# A helical minibinder against 7,8-dihydroneopterin aldolase

The starting design was an 84-residue minibinder that rested its second and third helices against 7,8-dihydroneopterin aldolase from Hyphomicrobiales.

Target sequence: MSLPSKVIIEQLELHAYHGWHKHEKEFGQPFTVDIEFDVDIAIEAASDLLQDALDYDAIVTTVRRLFVESRYKLVEAAAATLARGLLEQFPRVDAVHLRIRKLKPPIPERIGAVGVDLRLTRDQL

Starting design: GVADVIAAMEAGVEYSEEAREAVEDYILLKLFLAALEEDLQATIDSGDRSPRSIEKIAALRNAIRRVKKRIRKTEVEIMRLAAQ

Computed backbone of the complex, before any changes:
Amino acid sequence: MSLPSKVIIEQLELHAYHGWHKHEKEFGQPFTVDIEFDVDIAIEAASDLLQDALDYDAIVTTVRRLFVESRYKLVEAAAATLARGLLEQFPRVDAVHLRIRKLKPPIPERIGAVGVDLRLTRDQL
Amino acid sequence: GVADVIAAMEAGVEYSEEAREAVEDYILLKLFLAALEEDLQATIDSGDRSPRSIEKIAALRNAIRRVKKRIRKTEVEIMRLAAQ
């Protein structure tokens, strides 16, 4: 019996050094990452065992490694790299949807954030 | 000062590409500093005294100090470039 679902992490705040401008590369800034994984959860729903569930700690650790420990000039490049890496690291996941926001854009107007909304399926790897 | 150089650039006085890039860096640094100061004030105003909030305040103060130092260095560089 299948149980297609979305496993979610919302509002993961990370300090990272992506950006085109010198101050972004030198000082970094806060980003938020929202993640949705398309995944079948029938096994863990039936077993009620932690070992069968998608590991949230492993997901966050992977995001830190791929997003925080890298430096791209464009958020688009960082987002694409993260999406591909998440699919590679978590083979159970059929698709990932990312929303990545730069919270302090280098723009004089008051803007809450700028960012990228990206969906990547395993077929597109 | 730097304000005079910026006003002259806006009035059409020609400067080197390096001087214009330094002024752009300066303007962006000032914007970033304002955002950090706003974050610091908001964190203080929240009244949150948890260890996580205390660490955030310390980190913001350190970041503000570092950005101010970079701004001063950039001001010196702008004045040097403008004198060429």

Along the binder's second helix, L28 lay against the target's H21 and P106, L31 against P108, F32 against H23, F27 and K104, and A35 against K104. Its acidic D25, E38 and D39 formed salt bridges with the target's K22, R110 and K104, respectively. From the third helix, R66, V67 and R70 gathered around target F27, with R70 also pairing with target E26.

All structures and binding outcomes here were computed rather than measured. Each round tested one or more swaps on the parent sequence, the best design up to that point.

## Round 1: D25->F

In terms of predicted binding, D25->F was a step backward from the parent sequence. The aspartate had formed a salt bridge with target K22, which a phenyl ring cannot do. The variant had no reliable bound structure, so the lost charge pair was only a likely cause, and D25 stayed.

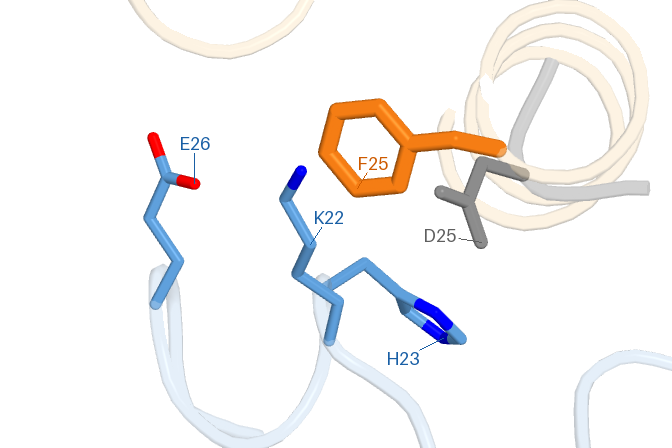
D25->F near target K22, H23 and E26, with the old side chain in gray, the new one in orange and target residues in blue. Dashes in these pictures mark polar contacts in a single prediction; the text follows the consensus of the predictions, so the two can differ.

## Round 2: A63->L

With A63->L, predicted binding got better. The alanine, on the third helix, had made no lasting contact, whereas leucine reached target F27. The longer side chain probably buried more of that ring alongside binder R66, V67 and R70. L63 entered the parent sequence.

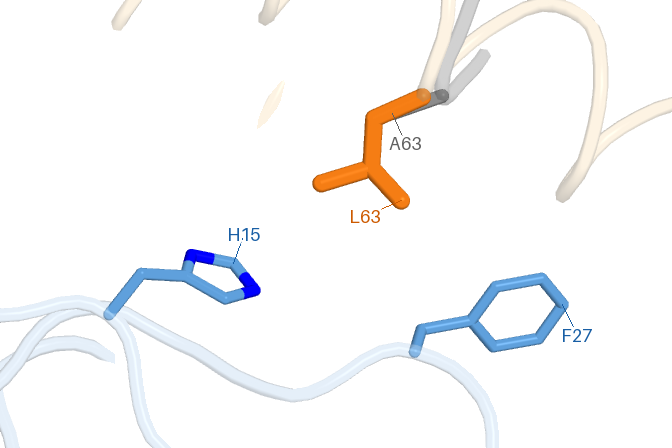
A63->L beside target H15 and F27.

## Round 3: D39->Y, R52->K and V67->W

When D39->Y, R52->K and V67->W were made together, predicted binding went down sharply. In the parent sequence, D39 had paired with target K104, R52 had grazed target E13, and V67 had rested on target F27. Tryptophan may have been too bulky for the valine's place, but the variant could not be placed with confidence and no swap could be singled out. The set was dropped.

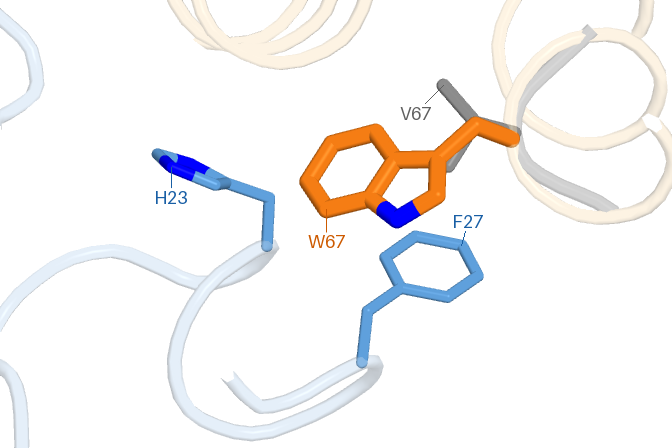
V67->W near target H23 and F27, with the variant laid onto the parent's pose.

## Round 4: D25->Q, L28->Y and V67->F

The combination of D25->Q, L28->Y and V67->F greatly weakened predicted binding and was discarded. It removed the charge facing target K22, enlarged the leucine that had touched target H21, H23 and P106, and put a ring where valine had met target F27. No dependable complex emerged, leaving both crowding and the lost salt bridge as possible causes.

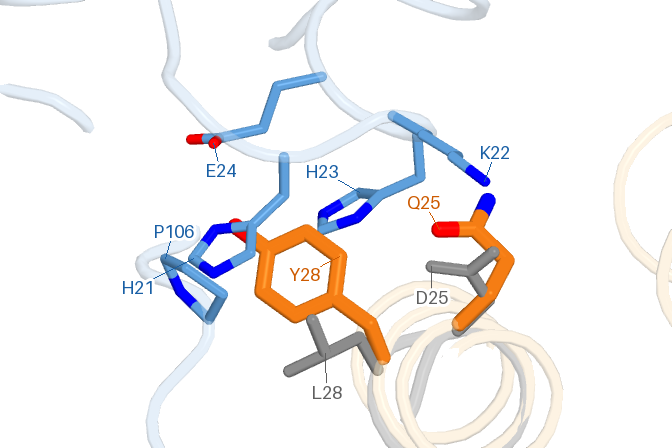
L28->Y and D25->Q laid onto the parent's pose, near target H21, K22, H23 and P106.

## Round 5: D39->Y

For predicted binding, D39->Y alone was an improvement over the parent sequence, and it was kept. This second-helix position gave up its salt bridge with target K104 and instead lay against target P30 and L103, nonpolar side chains well suited to an aromatic ring.

Nearby contacts shifted too. Binder F32 and A35 gained target L103, while binder F32 and L36 left target K104, and target P106 passed from binder L28 to L31. Better coverage of L103 plausibly outweighed the lost charge pair. The result also suggested that the loss in round 3 had involved one or both of the other swaps.

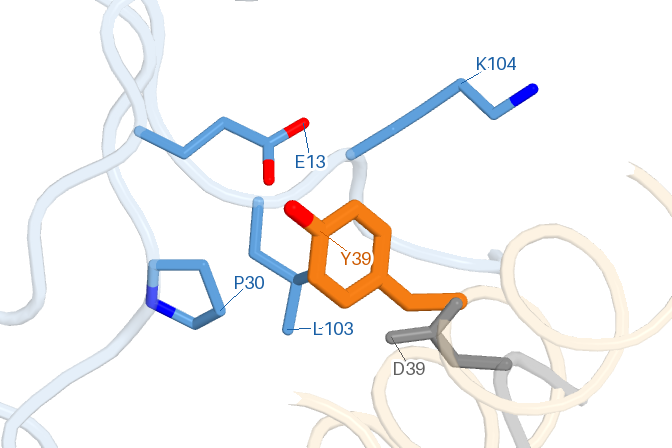
D39->Y among target E13, P30, L103 and K104.

## Round 6: D25->W, L29->Y and F32->T

With D25->W, L29->Y and F32->T, modelled binding got much worse, and the parent sequence stood. Binder F32 had spanned target H23, F27 and L103, a reach that threonine lacks. The salt bridge from D25 to target K22 was also forfeited, while L29 had only brushed target H23 and F27. The variant found no convincing placement, and the effects could not be separated.

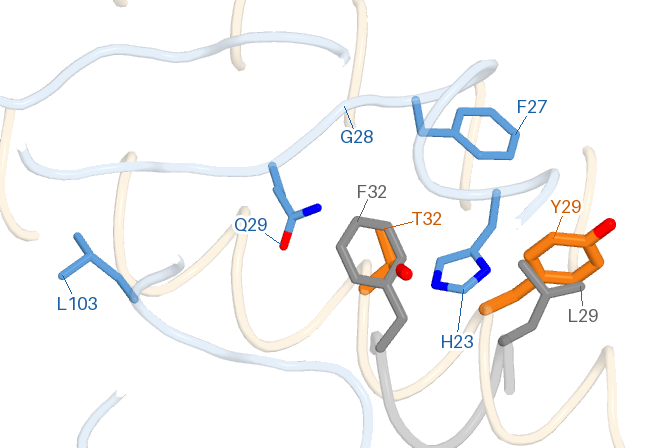
F32->T and L29->Y near target H23, F27 and L103.

## Round 7: V5->I, A35->S and R52->Y

Once V5->I, A35->S and R52->Y were introduced, predicted binding went up, and all three were carried forward. Binder S35 retained the alanine's contact with target L103 and added a hydrogen bond to the backbone of target K104. On the third helix, Y52 lay against target E13 and hydrogen-bonded to it, where arginine had held no steady contact. Position 5, on the first helix, had no regular target partner before or after. Either new hydrogen bond could have helped, but no swap was tested alone.

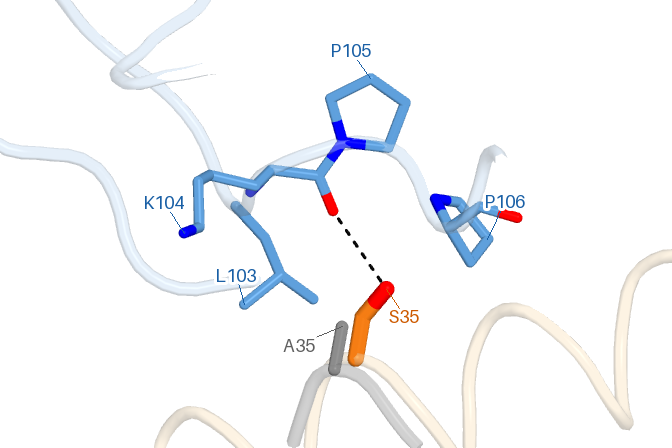
A35->S beside target L103, K104, P105 and P106.

## Round 8: L63->I

L63->I weakened predicted binding, so leucine remained. Leucine had sat against target F27, but isoleucine only skimmed that ring and target H15. Since the two are isomers, shape was the likely cause: branching next to the backbone may have kept isoleucine from reaching the ring as well.

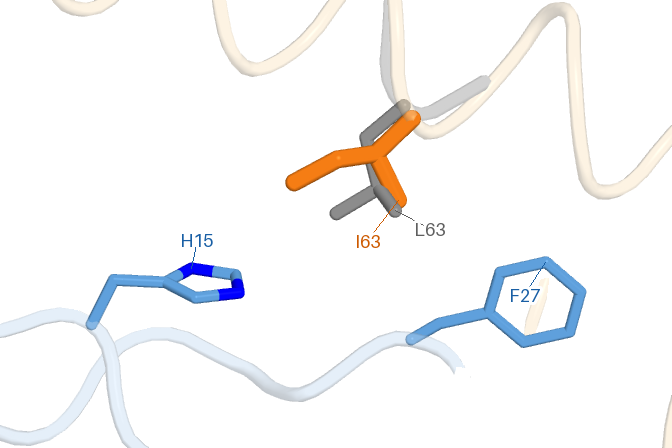
L63->I near target H15 and F27.

## Round 9: Y39->K

In computed binding, Y39->K was a step back from the parent sequence and was not kept. Lysine touched target P30 and L103 just as tyrosine had, so the contacts alone did not explain the loss. A flexible, charged chain may have covered this nonpolar patch less well than a flat ring.

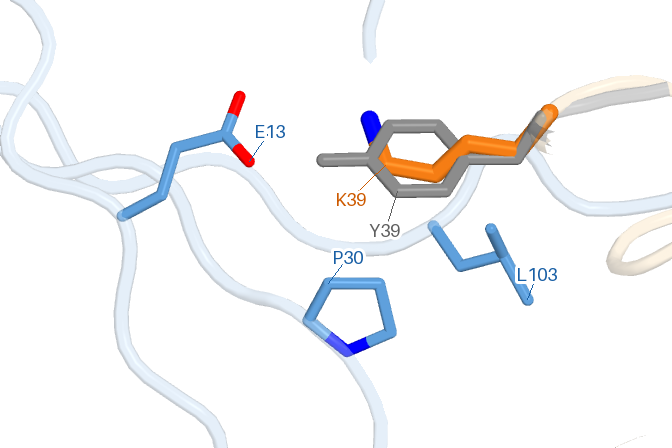
Y39->K near target E13, P30 and L103.

## Round 10: N62->A

As for N62->A, predicted binding stayed about where it was. Neither side chain at this third-helix position engaged the target steadily, although the binder's adjacent L63 did. One step along a helix turns a side chain by about 100 degrees, so neighbors can have quite different roles. The parent sequence retained N62.

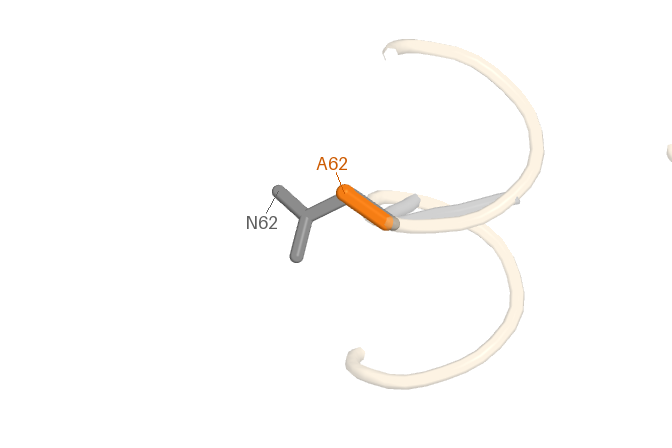
N62->A, with no target residue close enough to be drawn.

## Round 11: F32->N

When F32->N was made, predicted binding fell steeply, and the swap was rejected. The phenylalanine had linked target H23 and F27 with L103 on a separate loop, and without it no trustworthy bound arrangement appeared. A small polar amide presumably could not fill that space, which fitted the loss seen with the threonine-containing variant in round 6.

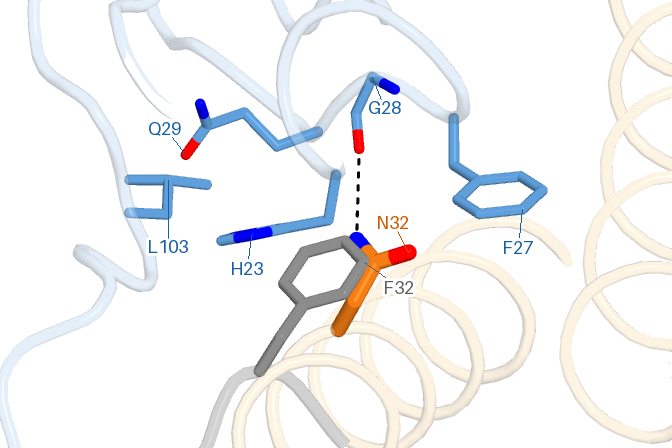
F32->N among target H23, F27, G28, Q29 and L103.

## Round 12: V67->L

V67->L reduced predicted binding, and valine stayed. Both residues touched target F27, so no lost contact accounted for the difference. The site may have had room only for a compact side chain, a reading consistent with the tryptophan and phenylalanine variants, although those had carried other swaps.

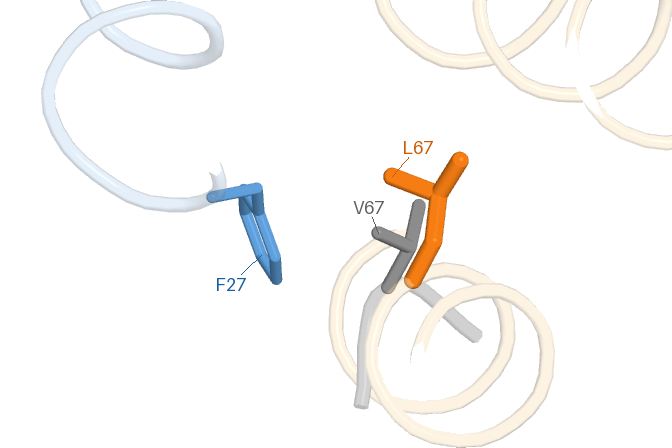
V67->L beside target F27.

## Round 13: L63->Y

In terms of modelled binding, L63->Y was a large step backward from the parent sequence. The tyrosine touched target H15 and F27 and hydrogen-bonded to the backbone of target F27 and G28, while binder Y52 lost its packing against target E13. The added contacts did not explain so large a loss, though fitting the ring may have displaced the third helix. L63 was retained.

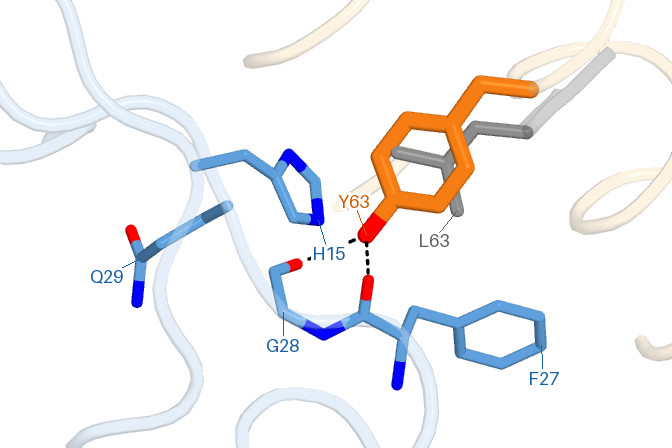
L63->Y near target H15, F27, G28 and Q29.

## Round 14: L36->N, R66->F and R70->K

With L36->N, R66->F and R70->K, predicted binding got far worse, and none was adopted. Binder L36 had covered target L103, both arginines had leaned on target F27, and R70 had paired with target E26. Asparagine was a poor chemical match for L103, and lysine kept the charge without arginine's flat guanidinium group. With no reliable structure for this triple variant, the cause remained open.

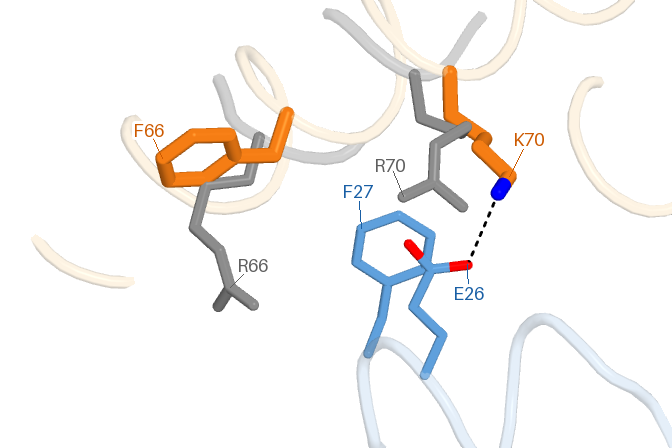
R70->K and R66->F near target E26 and F27.

## Round 15: K56->H

After K56->H, expected binding dropped markedly, so lysine was kept. Its salt bridge from the third helix to target E13 became a hydrogen bond with the shorter, largely neutral histidine. Binder Y52 also lost both its hydrogen bond and its packing with E13, while binder Y39 gained a hydrogen bond there. The lysine seemed to supply charge and to help hold the glutamate within reach of Y52.

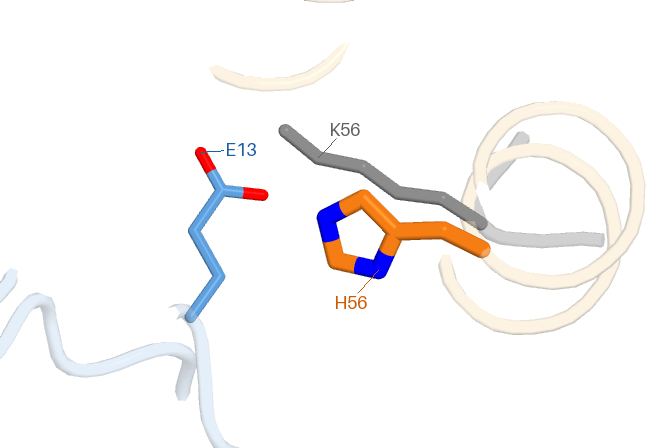
K56->H beside target E13.

## Round 16: D25->F, S35->A and Y39->E

Together, D25->F, S35->A and Y39->E severely weakened predicted binding and were set aside. Binder F25 lay against target K22 and H23 without the salt bridge. A35 touched target K104 but lacked the serine's hydrogen bond, and E39 kept target L103 but lost P30. Binder K56 and L63 gained packing with target E13 and H15, respectively, while binder R70 came close to the like-charged target K22. Several losses probably added up.

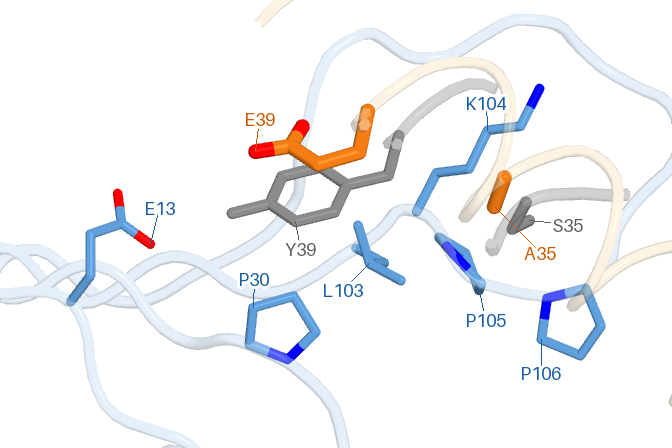
S35->A and Y39->E near target E13, P30, L103 and K104.

## The resulting design

The best design was the one from round 7, carrying V5->I, A35->S, D39->Y, R52->Y and A63->L. It was predicted to bind far better than the start, with a confidently modelled interface.

Final sequence: GVADIIAAMEAGVEYSEEAREAVEDYILLKLFLASLEEYLQATIDSGDRSPYSIEKIAALRNLIRRVKKRIRKTEVEIMRLAAQ

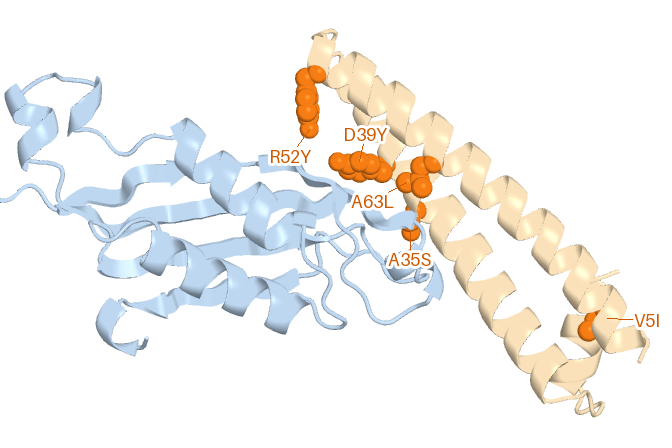
The final complex, with the target in pale blue, the binder in pale orange and side chains that differ from the start as orange spheres.

## What this target wants from a binder

The predictions favored closely fitted cover over target F27 and L103. Binder F32 bridged the two, and F27 was best served by leucine at binder position 63 and compact valine at 67, flanked by R66 and R70. Around target L103, the favored design offered an aromatic ring at 39 that also reached target P30, leucine at 36, and a small hydrogen-bonding serine at 35.

Around that core, the predictions favored complementary charges: binder D25 with target K22, and binder K56, accompanied by Y52, with target E13. Binder R70 and E38 paired with target E26 and K104, though neither was tested alone.

They argued against a small polar residue at binder position 32, charge at 39, extra bulk at 67, isoleucine or tyrosine at 63, and removing the charges at 25 and 56. Near target F27 in particular, the shape of a side chain appeared to matter more than how many contacts it made.